Mutating a minibinder against MraZ

The target was the transcriptional regulator MraZ from Bacillota.

Target sequence: MFMGQYSHSLDEKGRLIIPSRFREELGREFVVAKGYDECLYAYNNEEWEKFAESVMELPETRKVNRDKRRYFLSTASQVEMDRQGRVLIPGYLRDAVGIDKDIVITGVGNKLEIWSRSKWDEVTGSDAMAKIAAELYDSGDDDSADER

Starting minibinder sequence: SNPYSREQLESVLQYALQQRARLRRQLAMDQAFQQKVQQRHQQQREQMGDRLTQRQREDQQLLAEDIAEEIAAIEQELARAEKEIRQARRLLAQ

This is the structural model for those sequences.
């Protein structure tokens, strides 16, 4: 069961660090695919097999089901986490969802979602509030000793 | 000077309070995980003694450092949210 939300940055090679709490359940090898939204899904192998099977059981005579196969299955990539918990996300997957540097990794039950920070703020409706909060934070730096 | 309406300040205060609540819950989860890992590593050291390889000891240390860094990052975000709350409340009190 994946729960929690973490902010991270990709390194120069396009690697991200998997949050420590997620590493054992996710496994050393796992699958990254495009999600329904403008994010990536990360599944451990067991959950990926369940998801992939559910897509393949849909009737191929329907165009929407053939579209789902192409969207999810043909673009998925198996990836490997290193000893430090880092994984290289293929460039075509990063490009597909607009991931550049700042990301959010969130546990959503049976999988992880990987979002660009800006897209995450947009879809959660937090853009405007986050901007005002940042401006308030900046104005307060002059009023008190820096706590860090 | 205050460029924001009362409604904007109240909305951003609620936003910052929600972020603080989320970060507190996440901090608690990560601290509980840290304790679980510390206990697991201690048990492994007691069971294995000198049979733990240098690589195994390095892996234990790297994981402990990663968890500590994750907790520190959450604490920094929490401190940021607390400052935003203080500033929003200060401006609303004017």
């Amino acid at each position: 069961m994946f729960m929690g939300q973490y902010s991270h940055s990709l390194d120069e090679k396009g690697r991200l660090i998997i949050p420590s709490r997620f590493r054992e359940e996710l496994g050393r090898e796992f699958v990254v695919a495009k999600g329904y939204d403008e994010c990536l899904y990360a599944y451990n192998n067991e959950e990926w097999e369940k998801f992939a099977e559910s897509v393949m059981e849909l009737p191929e005579t329907r165009k929407v089901n053939r579209d789902k196969r192409r969207y999810f299955l043909s673009t998925a990539s198996q990836v490997e986490m290193d000893r430090q918990g880092r994984v290289l996300i293929p460039g075509y997957l990063r490009d597909a969802v607009g991931i550049d540097k700042d990301i959010v990794i969130t546990g959503v039950g049976n999988k992880l979602e990987i979002w660009s920070r800006s897209k995450w703020d947009e879809v959660t409706g937090s853009d405007a509030m986050a901007k005002i909060a940042a401006e308030l934070y900046d104005s307060g730096d002059d009023d008190s000793a820096d706590e860090r | 000077s205050n460029p924001y309406s009362r409604e904007q300040l109240e909305s951003v205060l609620q936003y910052a309070l929600q972020q603080r609540a989320r970060l507190r819950r996440q901090l608690a989860m990560d601290q509980a995980f840290q304790q679980k890992v510390q206990q697991r590593h201690q048990q492994q050291r007691e069971q294995m003694g000198d049979r733990l390889t240098q690589r195994q000891r390095e892996d234990q240390q790297l994981l402990a450092e990663d968890i500590a860094e994750e907790i520190a990052a959450i604490e920094q975000e929490l401190a940021r949210a607390e400052k935003e709350i203080r500033q929003a409340r200060r401006l609303l009190a004017q």

All structures and binding effects described here were computed rather than measured, so however plausible, they remain predictions.

The first variant carried the binder mutations Y15W and E77Q. Y15, in the first helix, lay against target M129, A130 and A133, while E77, in the second, only grazed target S7. This variant ranked better than the start and became the best design so far. W15 covered the same target residues, binder V12 gained contact with target M129, and Q77 made no lasting contact. The larger ring probably suited this mostly nonpolar stretch of target helix, although a contribution from E77Q could not be excluded.

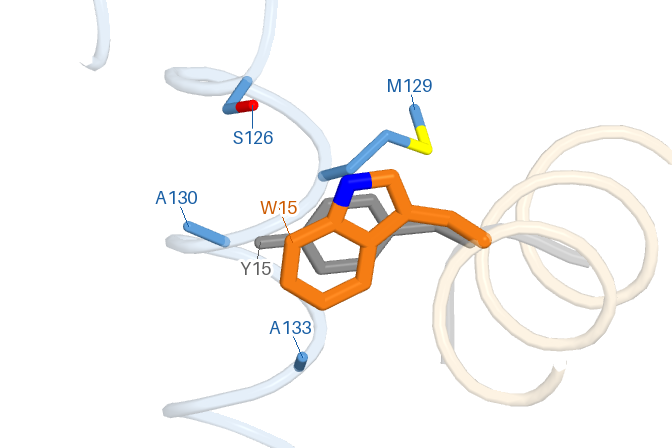
Y15W beside target S126, M129, A130 and A133, with the old side chain in gray, the new one in orange and target residues in blue. Here and below, any dashes link polar atoms that lie close in one sampled model; only those that persist from model to model count as bonds in the text.

D30T and K83Y were then made on that design. In the first helix, D30 packed against and hydrogen-bonded to target Y6 and formed a salt bridge with target R21. In the second, K83 rested on target Y137 and bonded to its backbone. The pair was predicted to bind more weakly and was dropped. T30 hardly reached either partner, Y83 kept the packing without the hydrogen bond, and binder L9, R55 and Q87 lost packing contacts. Lost polar interactions at either mutated site could explain the decline.

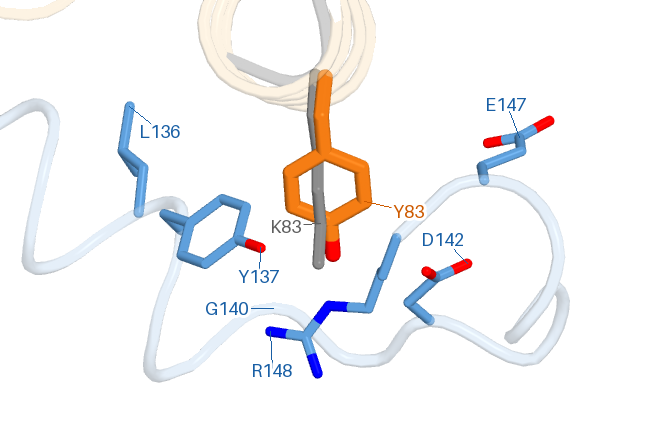
K83Y with the surrounding target residues, including L136, Y137 and G140.

Next came I67E and A88E, both in the second helix, where I67 brushed target S20 and A88 brushed target L136. The variant ranked far worse. Neither glutamate made more than a glancing contact. Binder L91 gained packing against target L136, but W15 lost contact with target A133, and K83 lost its bond to the target backbone. Placing unpaired charges at two nonpolar positions may have disturbed how the helices sat, though the contacts alone did not account for so large a drop.

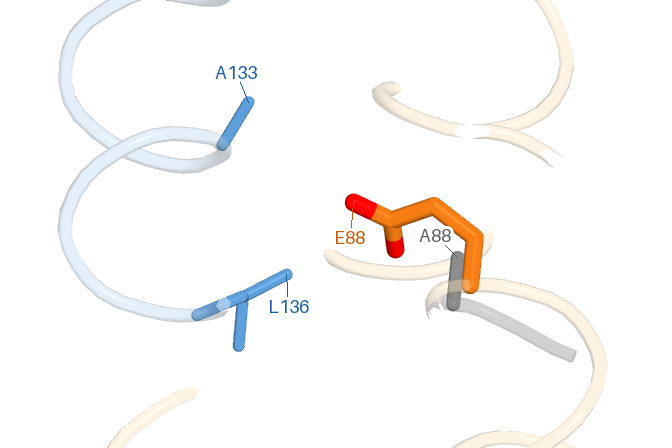
A88E next to target A133 and L136.

Another variant combined F33M with E84Y. F33, in the first helix, lay against target S20 and R21, and E84, in the second, against target A133. Predicted binding weakened, and neither mutation was kept. M33 retained both neighbors and Y84 added target Y137, while binder V12 lost target M129. Flexible methionine may have been a poorer fit than a flat ring, or the bulky tyrosine may have shifted the nearby packing.

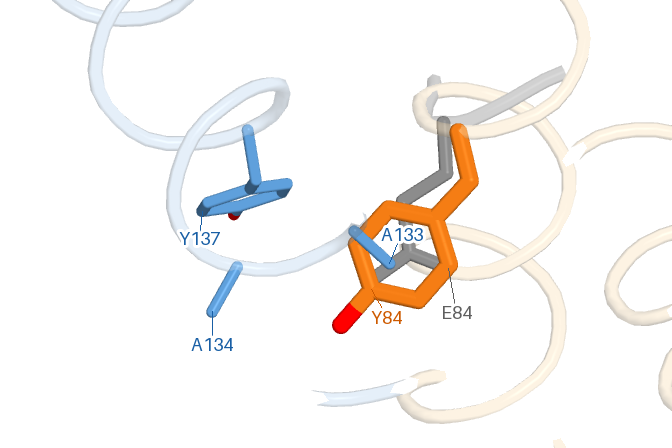
E84Y alongside target A133, A134 and Y137.

Q26A was paired with I67S. Q26, in the first helix, hydrogen-bonded to the backbone of target Q5 and packed against target Q5 and Y6, whereas I67 only skimmed target S20. This combination ranked worse than the best design so far. A26 had no persistent contact, and S67 stayed marginal. New packing by binder L63 and D66 did not compensate. Alanine's short side chain, which cannot form a hydrogen bond, offered a likely explanation, though losing the nonpolar I67 may also have mattered.

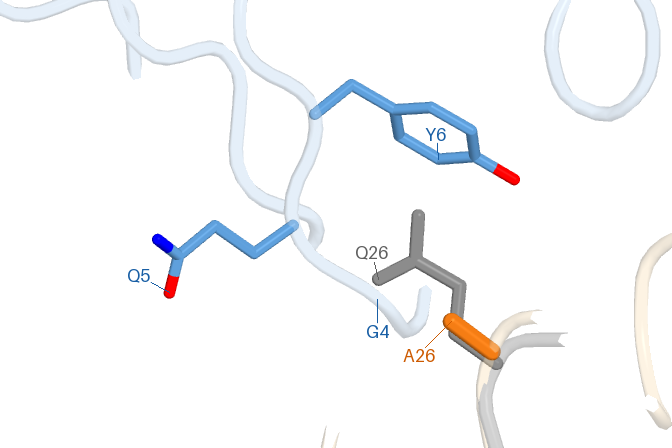
Q26A near target G4, Q5 and Y6.

The following variant made Q26T and D66G, replacing the same glutamine at target Q5 and Y6 and a second-helix aspartate that formed a salt bridge with target R23. It was predicted to bind more tightly, so both mutations joined Y15W and E77Q in the best design so far. T26 preserved the backbone hydrogen bond and the packing against target Y6, while G66 had no stable contact. Elsewhere, binder Q8, L62 and E70 gained packing against target I132, R83 and Y6, respectively, and E70 stopped packing against target S20. Unlike alanine, threonine offered a hydroxyl, and the two smaller residues may have let the binder settle differently. Neither could be credited alone.

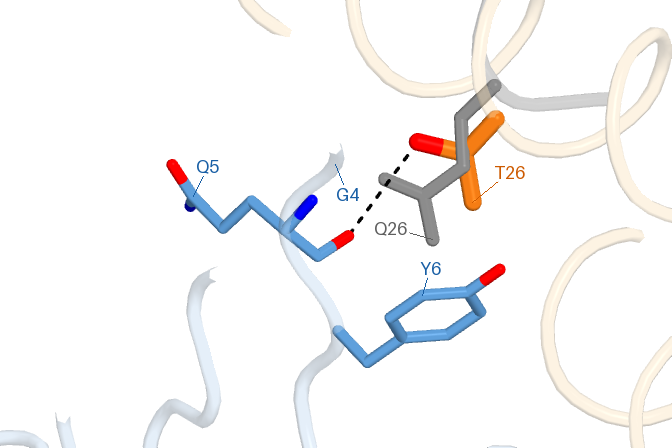
Q26T near target G4, Q5 and Y6.

E70Y and K83Q were tried on this new background. E70, in the second helix, packed against target Y6 and P19 and hydrogen-bonded to both the backbone and side chain of target S20. K83 touched target Y137 and G140 and bonded to the backbone of the former. Predicted binding was far weaker. Y70 spread across target Y6, H8, I18 and P19 and bonded to the backbone of target I17, but gave up the bonds to target S20, which now bonded to the backbone of binder I67. Q83 merely packed against target Y137, and T26 lost its hydrogen bond. Broader contact apparently could not replace the original polar interactions.

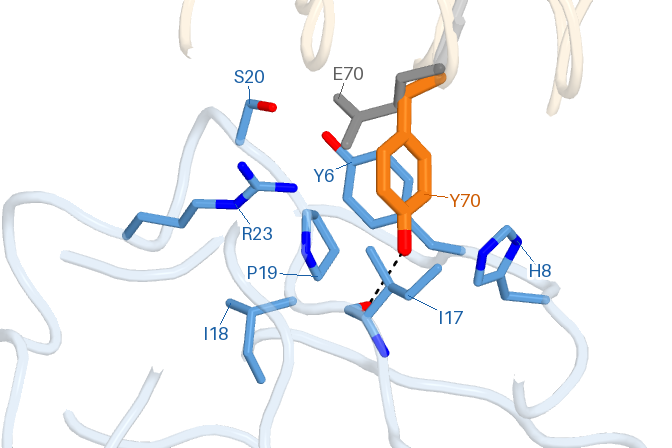
E70Y among target Y6, H8, I17, I18, P19, S20 and R23.

D30N and E70D came next. In the best design so far, D30 packed against and bonded to target Y6, and E70 held target S20 while touching target Y6 and P19. The variant ranked about the same and was not adopted. N30 kept the aspartate's contacts and added packing against target R21, while D70 lost its packing but kept the bonds to target S20. That serine also bonded to the binder backbone at G66 and I67, perhaps offsetting the loss of the T26 hydrogen bond. The result suggested that hydrogen bonding mattered more than charge at position 30 or length at position 70.

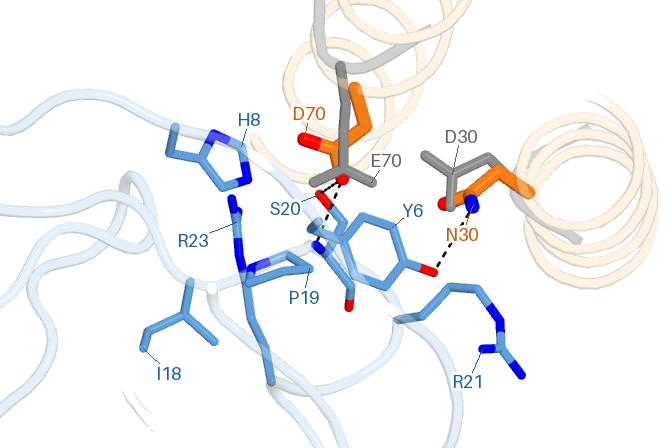
E70D and D30N with nearby target residues, including Y6, P19, S20 and R21.

Two second-helix mutations, L62E and R90H, followed. L62 leaned on target R83, and R90 had no regular partner on the target. Together they ranked worse. E62 formed a salt bridge with target R83 in place of the packing, and H90 remained out of contact. Binder E58 and D59 already paired with that arginine, so another acid may have crowded negative charges together while sacrificing a useful nonpolar contact.

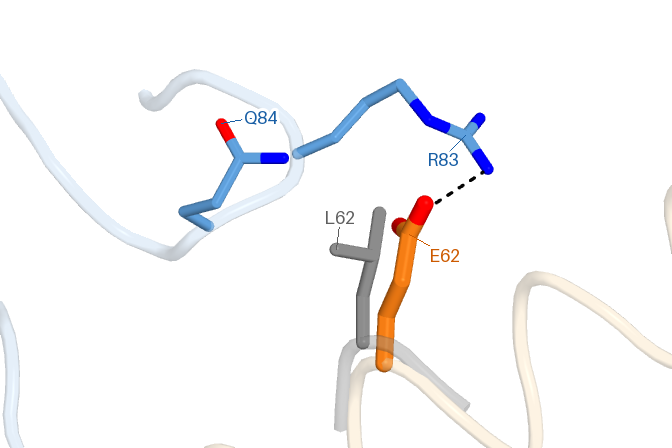
L62E beside target R83 and Q84.

R22I and Q87N altered one residue in each helix. R22 lay against target Q5, and Q87 against target L136 and G140. Predicted binding was essentially unchanged, and the best design so far stood. I22 still touched target Q5, N87 exchanged packing for hydrogen bonds to the backbone of target L136 and G140, and binder E84 gained contact with target Y137. Position 22 seemed not to require a positive charge, and the exchange at position 87 may have been roughly even.

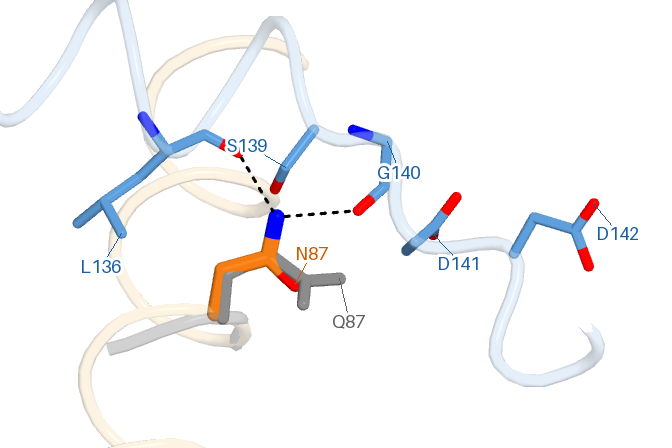
Q87N with target L136, S139, G140, D141 and D142.

R55Y and L62Y both replaced second-helix residues that packed against target R83, with R55 also bringing a like charge close to it. The ranking hardly moved, so neither was carried forward. Both tyrosines packed against the arginine, the backbone of Y55 hydrogen-bonded to it, and Y62 also reached target Q84. Removing a repulsion might have been expected to help, and the contacts did not explain the lack of gain.

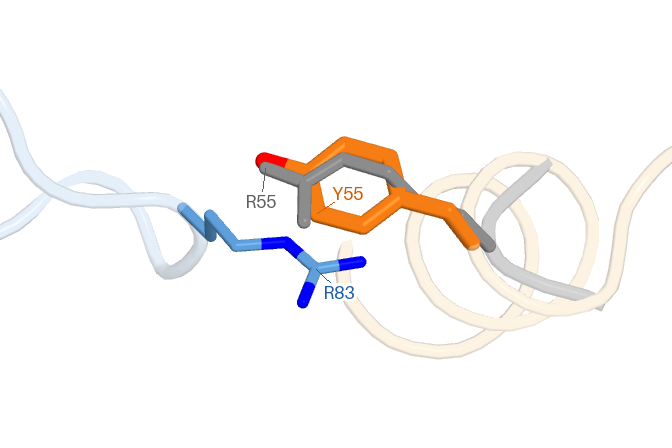
R55Y next to target R83.

L62E then appeared with R80Q. L62 rested on target R83, and R80, farther along the second helix, on target Y137. This variant was predicted to bind more weakly. E62 again traded packing for a salt bridge, while Q80 maintained contact with target Y137. Two declines sharing L62E, set against the tolerated tyrosine, suggested that position 62 favored packing over charge pairing, although L62E was never tested alone.

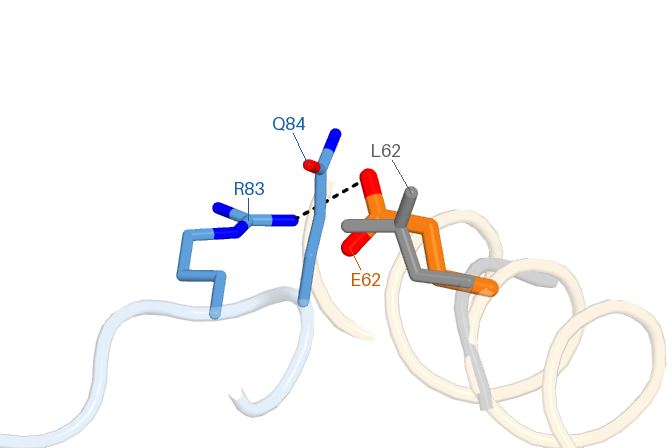
L62E with target R83 and Q84.

D30N was also combined with E84I. D30 bonded to and packed against target Y6, and E84 touched target A133. The result ranked worse. N30 retained its hold on target Y6 and added target R21, and I84 reached target A133 and Y137. However, T26 lost its hydrogen bond, and binder E70, despite a new bond to target H8, lost contact with target P19 and its bond to the backbone of target S20. Since D30N had been tolerated in another pairing, suspicion fell on E84I or on the rearrangement around E70.

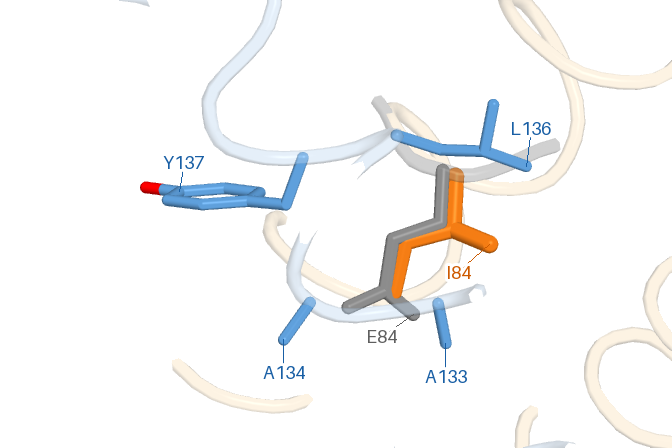
E84I alongside target A133, A134, L136 and Y137.

D30F and K83V replaced the aspartate bonded to target Y6 and the lysine that touched target Y137 and G140 and bonded to the backbone there. The variant ranked far worse and was discarded. F30 packed against target Y6 and R21, and V83 against target Y137, but neither side chain could hydrogen-bond. W15 also lost a bond to target S126, T26 lost its bond to target Q5, and E70 left target P19 while gaining a salt bridge with target R23. As with D30T and K83Y, removing polar anchors at both sites was the likely cost.

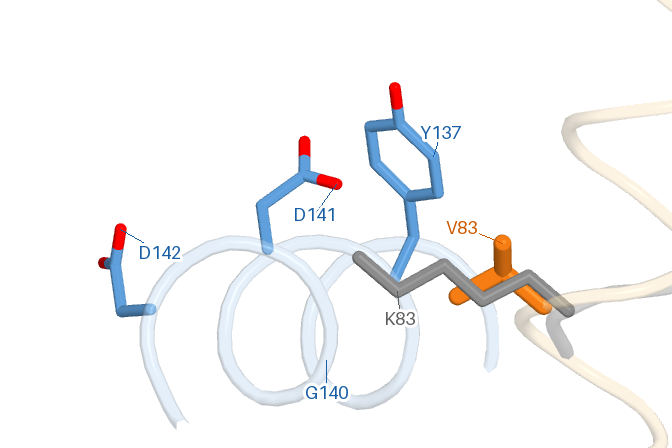
K83V near target Y137, G140, D141 and D142.

R22E was tested with A88G. R22 packed against target Q5, while A88 sat just within reach of target L136. Modelled binding was weaker. E22 only grazed target Q5, G88 made no lasting contact, and binder Q8 lost target I132, although E84 gained target Y137. Glutamate may have given up packing that isoleucine had preserved, or glycine may have loosened the second helix.

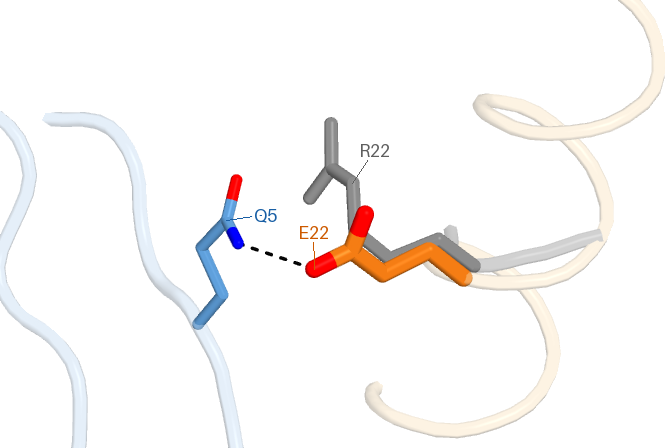
R22E beside target Q5.

The best design overall carried Y15W, Q26T, D66G and E77Q. It ranked far better than the starting design, and its interface was predicted with confidence.

Final sequence: SNPYSREQLESVLQWALQQRARLRRTLAMDQAFQQKVQQRHQQQREQMGDRLTQRQREDQQLLAEGIAEEIAAIEQQLARAEKEIRQARRLLAQ

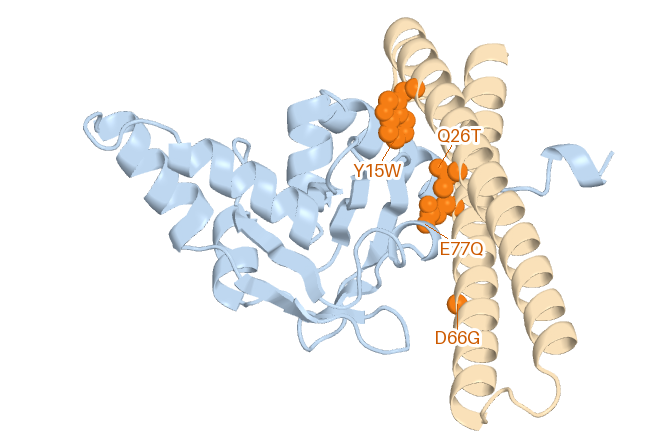
The whole final complex, with the target in pale blue, the binder in pale orange and the side chains that differ from the start as orange spheres.

Taken together, the predictions favored a binder that joined nonpolar packing to well-placed hydrogen bonds, with the caution that every mutation was tested in a pair. Along the target helix from M129 to L136, they favored aromatic and nonpolar side chains such as binder Y4, V12 and W15, with K83 bonding to the backbone of target Y137. Around target Q5, Y6, S20 and R21, they favored a compact polar threonine at binder position 26, aspartate or possibly asparagine at 30, phenylalanine at 33 and an acid at 70. Target R83 was best met by binder E58 and D59 together with an uncharged packing residue at 62, whereas the salt bridge from position 66 was dispensable. The predictions argued against removing the hydrogen bonds at binder positions 30, 70 and 83, putting glutamate at 22 or 62, replacing I67 or A88 with polar or highly flexible residues, and placing bulky hydrophobic side chains at 84.